# Mutations in a minibinder against a Giardia cyclin-domain protein

The target is a cyclin N-terminal domain-containing protein from Giardia intestinalis: MSESAPLRITRDVCSILSMVCGADVQYTLKLDLHEVLSNFYLISKCSDEDLKTIAIYACTLLLRLQKISRHVTVRNVKKLFIVSLMFACNMLSDLEMPFSVWPAFSRCLDESNTVREMCVWYLKSIHWNLHIRSDLYNSMLGLISSQPEAEPLTTPRIIDSTNN

The starting binder has 77 residues: MSDKEETLNILQSMGANLAMFLKDSPARRKLLRLIRAGDAKGLAKFIKKYKGTDLVKKQFNAMEPSQRELIIKAFSQ

In silico complex, binder last:
């Protein structure tokens, strides 16, 4: 059948994160990022569409962090992406993904105090604003997709989406 | 953007920030549902209970003055 959703979305994430870092991350990080997204997909049991939405939202937050802080590098982008996924998940879904159920996250971030400090630093750097405008999200979709969603000028589905 | 929309956006961000640091609990799950539902009144009521915490104080102090006024108003209602 077709390529798995985690694999497809990993390719898109690598494309965006290469832009964020100003360096091609696909060769060095693709396997690691695929593992992160596959673990999130399996644990959360989210739909393919939700995985894509959460992942792109996470990338968009990370791009905001880079534009403000300029501290995102190839060496730290995996950890920062995992944190961005946690923020995006909390914004976009009511999935029960508390800190303890992020095994890929736990493996990358071995101590809870270190994770809390990194999260606080991240949030401070983006002025505690986790909201992504729909026009910005749709621009990110267009950047990585040859066929963006065909729903023009509507209320953002990311914030108001229901998982019914 | 209207004041109502901006207030909700700020409250959703504050809620998601708070959820990062709450233990797994029925309260945390309720917070996430309020964020998803876009329930500004519910969010304001929930977050107000934590306004004495370092996390919420830091967020509040980092806001622009006009945004702080929106949140003060939301907490008063």
């Amino acid at each position: 059948m077709s390529e798995s959703a985690p694999l497809r979305i990993t390719r898109d994430v690598c494309s965006i994160l290469s832009m964020v870092c100003g360096a091609d991350v696909q060769y060095t990080l693709k396997l690691d990022l695929h593992e992160v997204l596959s673990n999130f997909y399996l644990i959360s049991k989210c739909s393919d569409e939700d995985l894509k939405t959460i992942a792109i939202y996470a990338c968009t937050l990370l791009l905001r962090l880079q534009k403000i802080s300029r501290h995102v590098t190839v060496r730290n982008v995996k950890k920062l992406f995992i944190v961005s996924l946690m923020f995006a998940c909390n914004m976009l879904s009511d999935l029960e993904m508390p800190f303890s159920v992020w095994p890929a996250f736990s493996r990358c971030l071995d101590e809870s105090n270190t994770v809390r400090e990194m999260c606080v630093w991240y949030l401070k750097s983006i002025h505690w604003n986790l909201h992504i405008r729909s026009d910005l999200y749709n621009s990110m979709l267009g950047l990585i997709s040859s066929q963006p969603e065909a729903e023009p000028l509507t209320t953002p589905r990311i914030i108001d989406s229901t998982n019914n | 953007m209207s004041d109502k929309e901006e207030t909700l956006n700020i409250l959703q961000s504050m809620g998601a920030n708070l959820a990062m640091f709450l233990k797994d609990s029925p309260a945390r799950r309720k917070l996430l549902r309020l964020i998803r539902a876009g329930d500004a009144k519910g969010l304001a009521k929930f977050i107000k209970k934590y306004k004495g915490t370092d996390l919420v104080k830091k967020q509040f102090n980092a806001m622009e003055p006009s945004q702080r006024e929106l949140i003060i108003k939301a907490f008063s209602q």

The target site combines nonpolar helical residues, including M86, F87, M91, F99, V120 and L123, with two loops. One loop carries acidic D94 and E96, and the other runs from H127 through W128 to H131. The binder lays helix 1 across the site, with helix 2 beside the acidic loop and helix 4 against target W128.

Nothing here is measured in a lab: both structures and outcomes are computed predictions. Mutations always refer to the binder and are made on the working design, the best so far, which is initially the starting sequence.

## S13H/M20N/R29N

Problem. In helix 1, S13 hydrogen-bonds to the backbone of target L130 and H131, and M20 rests on target M86 and F87. In helix 2, R29 forms a salt bridge with target E96. Is S13H/M20N/R29N tolerated without loss of predicted affinity?

Solution. No, predicted affinity falls sharply, and no reliable bound arrangement emerges. Histidine may crowd the loop while the asparagines give up nonpolar contact and a charge pair, but these effects cannot be separated.

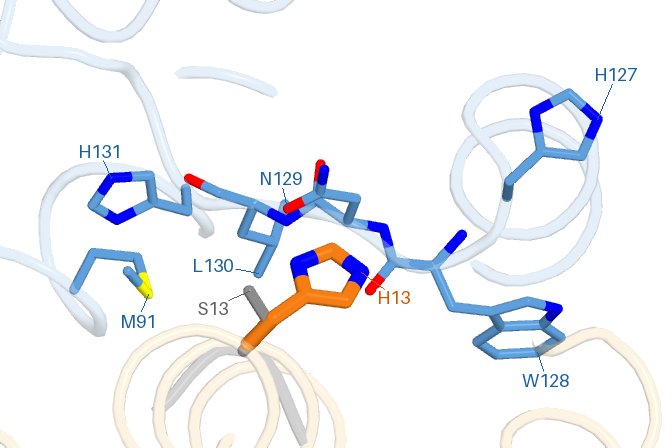
S13H overlaid on the earlier pose near target L130 and H131, with the old side chain gray, the new one orange and target residues blue. These views use one predicted model apiece and draw its polar contacts as dashes; the description keeps to bonds found in a majority of the models.

## S13I/K51L/K58E

Problem. S13 bonds to the target's loop backbone, K51 sits in a binder loop without a lasting partner, and K58 in helix 4 leans on target W128. Is S13I/K51L/K58E expected to be affinity-enhancing or affinity-reducing?

Solution. It is expected to be strongly reducing. The binder's placement becomes uncertain. Isoleucine has no hydroxyl to replace serine's, and glutamate may suit the tryptophan ring less than lysine does.

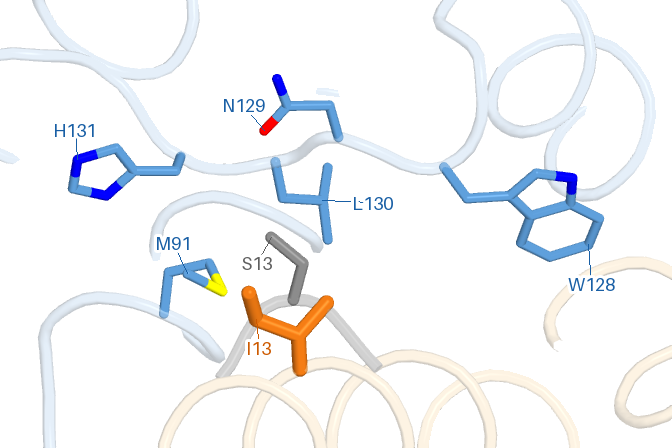
S13I beside target W128, L130 and H131.

## S13H/R36N/K58F

Problem. S13 and K58 meet the target's W128 loop, while R36 in helix 2 pairs with target D94. Is the S13H/R36N/K58F variant expected to keep, gain or lose binding?

Solution. It is likely to lose much of its binding, and its contacts cannot be assigned. Every design so far enlarges S13, which suggests limited room there, although other mutations always accompany it.

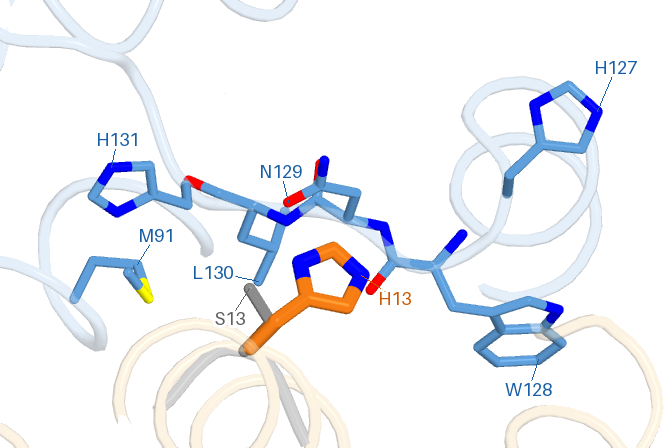
S13H overlaid on the earlier pose, near target W128, L130 and H131.

## M20L/K58I

Problem. M20 lies against target M86 and F87, and K58 against target W128. Is M20L/K58I tolerated without loss of predicted affinity?

Solution. Yes, and predicted affinity even improves greatly, making this the working design. L20 keeps both partners and adds target F99, while I58 stays on W128. Binder F21 also reaches F99 but leaves target C119, and S13 trades its bond to the backbone of target H131 for one to W128. Better nonpolar packing plausibly explains the gain, though neither mutation can take sole credit.

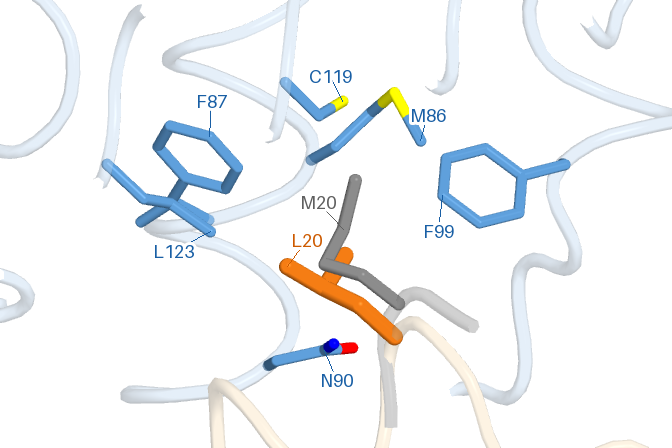
M20L among target M86, F87 and F99.

## N9W/A16I

Problem. In helix 1, N9 hydrogen-bonds to target H131. A16 nestles against target N90 and M91, bonding to N90 through its own backbone. Is N9W/A16I expected to enhance or reduce affinity?

Solution. A large reduction is expected, with no dependable model of the complex. Alanine probably allows a close approach that branched isoleucine obstructs, and tryptophan may add crowding.

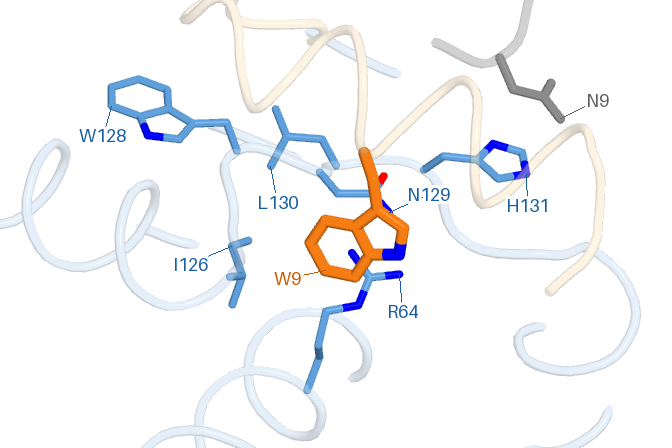
N9W overlaid on the earlier pose, near target N129 and H131.

## Q59L/A62Y

Problem. In helix 4, Q59 touches target W128 and A62 touches target H127. Should we expect Q59L/A62Y to keep, gain or lose binding?

Solution. It is likely to lose heavily, and the binder finds no clear seat. Tyrosine may be too large for alanine's space, or glutamine's polar tip may matter beside this loop.

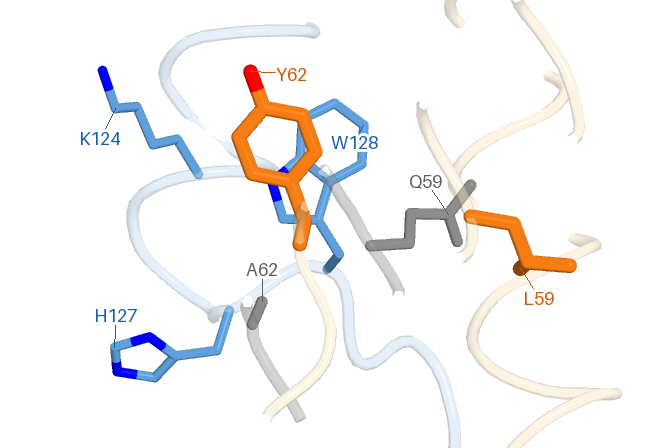
Q59L/A62Y overlaid on the earlier pose, near target K124, H127 and W128.

## F21M/I35L/R36D

Problem. F21 in helix 1 contacts target F99, R116 and V120. In helix 2, I35 meets target M91, and R36 now bonds to the backbone of target L92. Is F21M/I35L/R36D tolerated without loss of modelled affinity?

Solution. No, modelled affinity drops steeply and the docking is unresolved. Methionine lacks phenylalanine's broad, flat face, and aspartate may be repelled by the target's acidic loop.

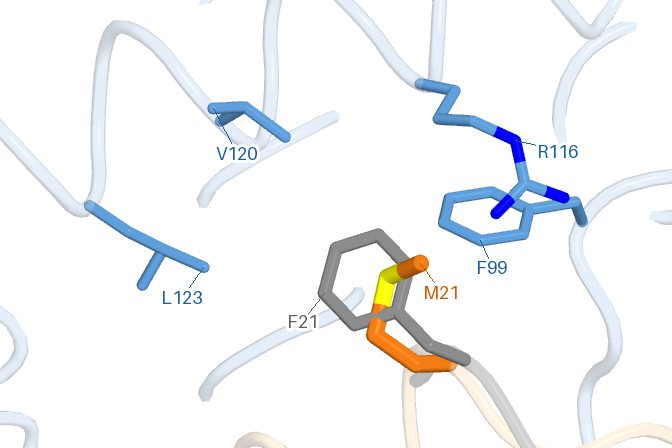
F21M overlaid on the earlier pose, near target F99, R116 and V120.

## N9Y/S13Y/A16H

Problem. Along one face of helix 1, N9 bonds to target H131, S13 to the backbone of target W128 and L130, and A16 to target N90. Is N9Y/S13Y/A16H expected to be affinity-enhancing or affinity-reducing?

Solution. It is expected to be severely reducing, and no trustworthy interface remains. Rings in place of compact side chains probably hold the helix away from the target.

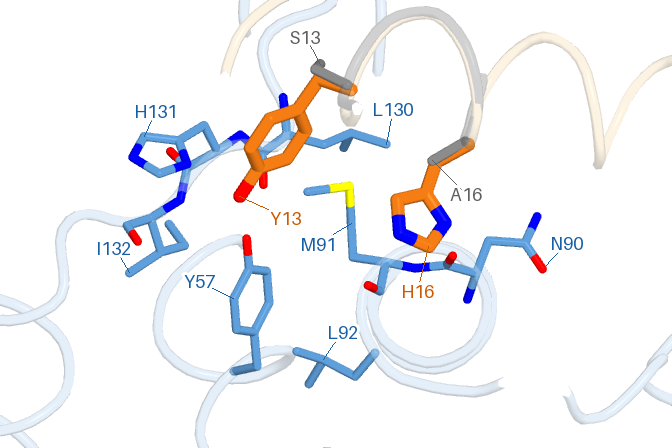
S13Y/A16H overlaid on the earlier pose, near target N90, M91 and L130.

## A16L/F21E/Q59R

Problem. A16 sits against target N90 and M91, F21 against target F99, R116 and V120, and Q59 against target W128. Is A16L/F21E/Q59R expected to keep, gain or lose binding?

Solution. A large loss is likely, with the new contacts undetermined. Glutamate could in principle pair with target R116, but it would bring charge into a largely nonpolar patch. Leucine may also overfill position 16.

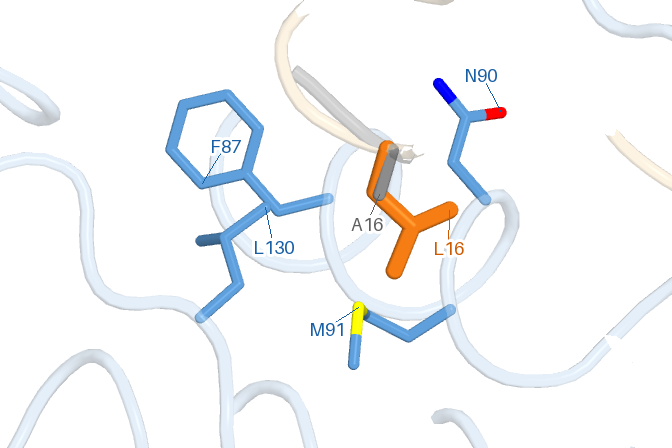
A16L overlaid on the earlier pose, near target F87, N90 and M91.

## N9L/A16E/I58V

Problem. N9 bonds to target H131, A16 adjoins target N90 and M91, and I58 rests on target W128. Is N9L/A16E/I58V tolerated without loss of predicted affinity?

Solution. No, much of the predicted affinity is lost, and the binder cannot be placed reliably. Burying glutamate at position 16 is a plausible cause, though leucine also removes a hydrogen-bonding group and valine offers less surface.

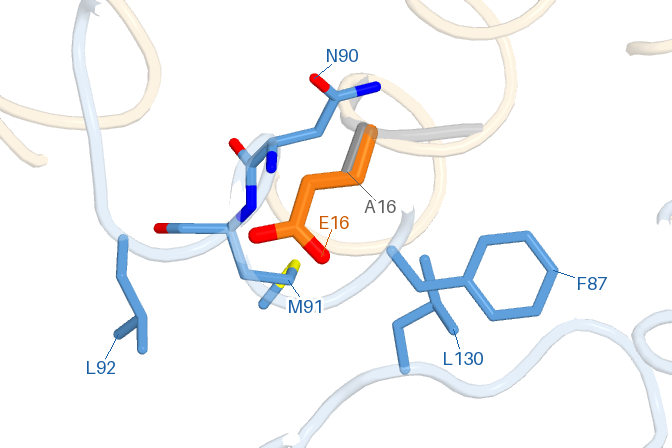
A16E overlaid on the earlier pose, near target N90, M91 and L92.

## L20T/S25N/R28K

Problem. L20 contacts target M86, F87 and F99. In helix 2, S25 hydrogen-bonds to target E96, and R28 forms a salt bridge with it. Is L20T/S25N/R28K expected to enhance or reduce affinity?

Solution. It is expected to reduce affinity greatly. The binder shifts, and T20 keeps target F87 and F99 but loses M86. N25 has no lasting partner, and K28 only grazes target M97, P98 and F99. Thinner packing and the lost links to E96 may both contribute. Keeping a positive charge does not preserve the salt bridge here.

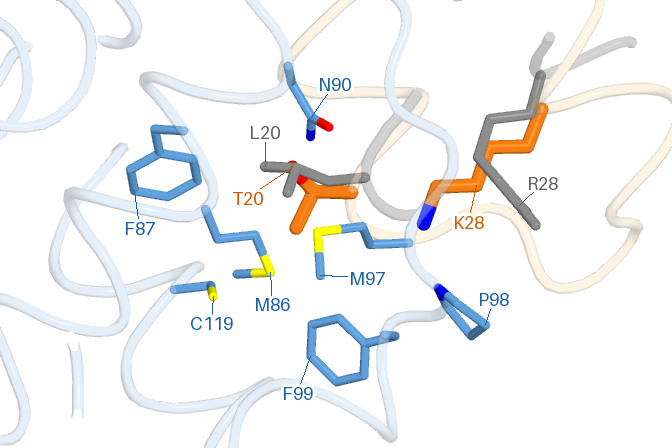
L20T/R28K near target M86, F87, P98 and F99.

## A16K/L20T

Problem. A16 lies against target N90 and M91, and one helical turn along, L20 meets target M86, F87 and F99. Would A16K/L20T be expected to keep, gain or lose binding?

Solution. It is likely to lose a great deal, and no convincing complex results. The previous design still docks with T20, which casts suspicion on the long, charged lysine without isolating its effect.

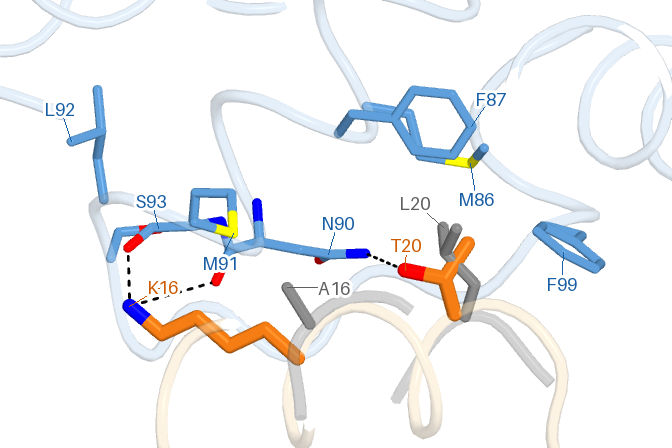
A16K/L20T near target F87, N90, M91 and F99.

## N17Y/R28G/R36E

Problem. N17 in helix 1 touches target L123, W128 and L130 and bonds to the W128 backbone. R28 pairs with target E96, and R36 bonds to the backbone of target L92. Is N17Y/R28G/R36E tolerated without loss of predicted affinity?

Solution. Yes, predicted affinity is about unchanged, though the mutations are not carried forward. The binder shifts, and Y17 lies among target F87, R116, C119, V120 and L123, bonding to the R116 backbone. G28 and E36 only brush the target. Tyrosine's new packing may offset the lost arginine contacts, or those contacts may matter little.

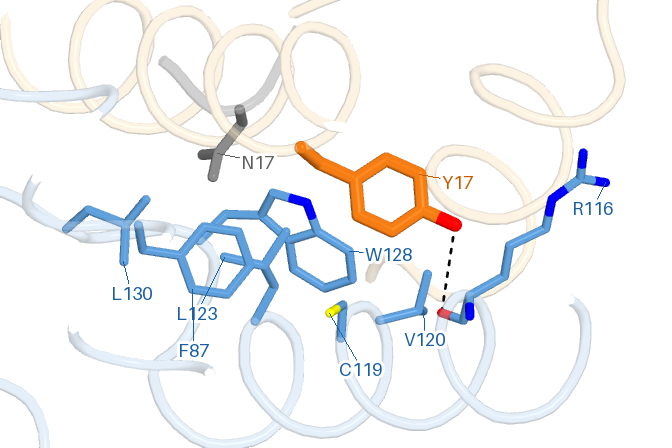
N17Y among target F87, R116, V120 and L123.

## L20M/L43I/K49E

Problem. L20 sits on target M86, F87 and F99, while L43 and K49 in helix 3 make no consistent contact with the target. Is L20M/L43I/K49E expected to be affinity-enhancing or affinity-reducing?

Solution. It is expected to be enhancing, and this becomes the working design. In a shifted pose, the restored M20 touches target M86 and F99 and forms a backbone-to-backbone hydrogen bond with F99. Binder N9 moves from target H131 to N129, while I10 gains target W128 and Q12 gains target M91. I43 and E49 remain off the interface, so the contacts do not explain any part they play.

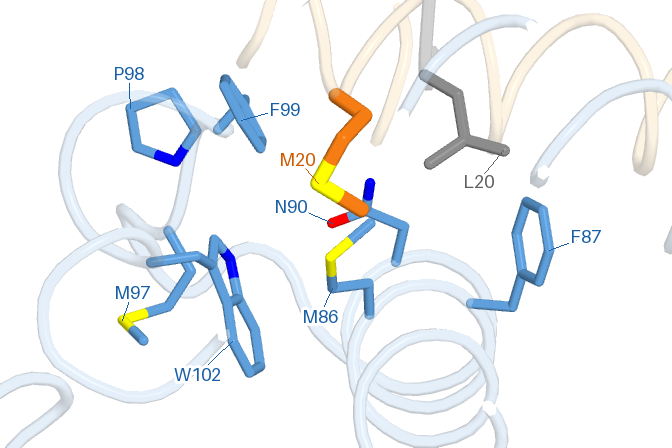
L20M beside target M86, F87 and F99.

## A16G/D54F

Problem. The backbone of A16 bonds to target N90, and D54 in helix 4 forms a salt bridge with target R116. Is A16G/D54F expected to keep, gain or lose binding?

Solution. It is likely to lose binding by a wide margin, leaving the pose in doubt. Glycine could make the same backbone bond, but its flexibility may loosen helix 1. Phenylalanine cannot form the salt bridge and may be too bulky.

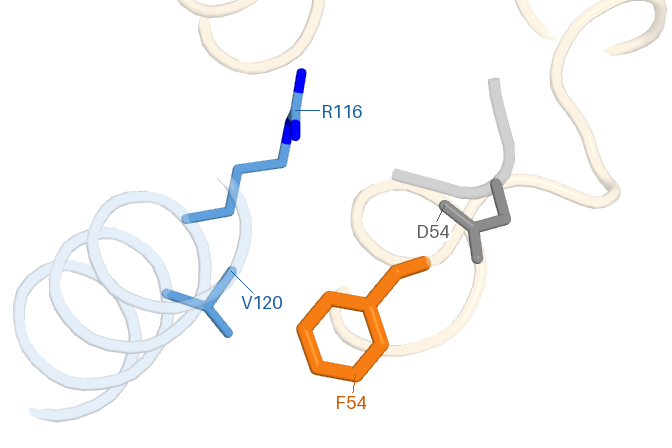
D54F beside target R116 and V120.

## M20L/Q59M/I72E

Problem. M20 contacts target M86 and F99, Q59 leans on target W128, and I72 in helix 5 has no regular target partner. Is M20L/Q59M/I72E tolerated without loss of predicted affinity?

Solution. Yes, predicted affinity stays about level, and the working design is retained. L20 and M59 preserve their predecessors' contacts, including the backbone bond to target F99, and E72 stays off the interface. Binder D54 loses its salt bridge and Q67 its bond to the backbone of target H127, suggesting that neither link is essential.

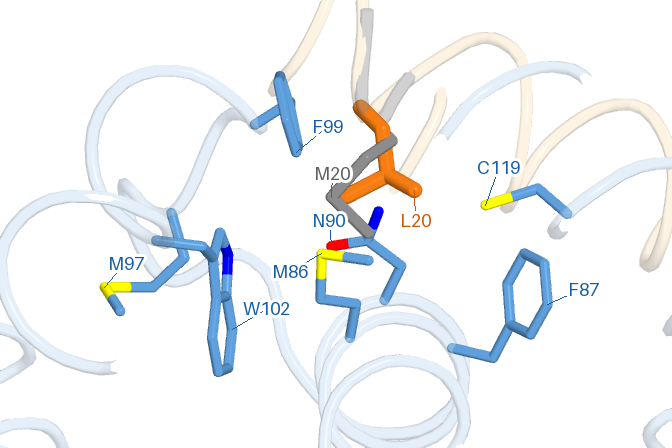
M20L near target M86, F87 and F99.

## What this target wants from a binder

The best design overall carries L43I/K49E/K58I and is predicted to bind far better than the start: MSDKEETLNILQSMGANLAMFLKDSPARRKLLRLIRAGDAKGIAKFIKEYKGTDLVKIQFNAMEPSQRELIIKAFSQ

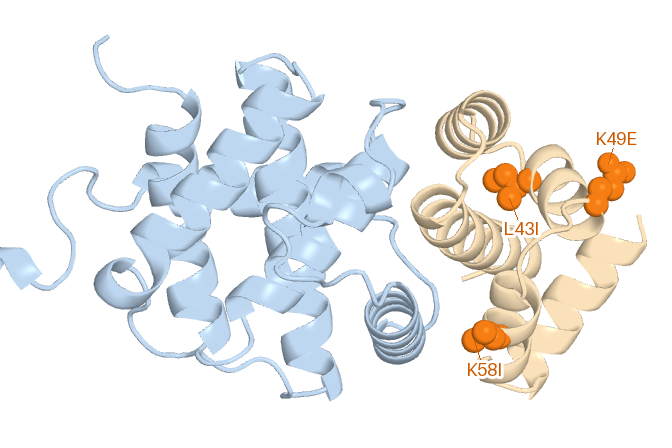
The final complex, with the target pale blue, the binder pale orange and side chains that differ from the start as orange spheres.

The predictions favor an interface carried by binder helix 1, although every design combines mutations, so each preference is an inference. Position 13 suits a small hydrogen-bonding serine against the backbone of target W128 to L130, and position 16 suits alanine beside target N90. Position 20 takes methionine or leucine against target M86 and F99, and position 21 favors phenylalanine near target F99 and R116. Position 17 appears roomier, accepting asparagine or tyrosine.

Around that helix, the predictions favor nonpolar isoleucine at 58, which ends up against target V120, and glutamine or methionine at 59 on target W128. Binder S25 and R28 engage target E96, though the arginine seems replaceable in some settings.

The changes to avoid, judging by the designs with large predicted losses, are added bulk at 13 or 62, replacement of alanine at 16, short polar side chains at 20 and loss of the aromatic ring at 21.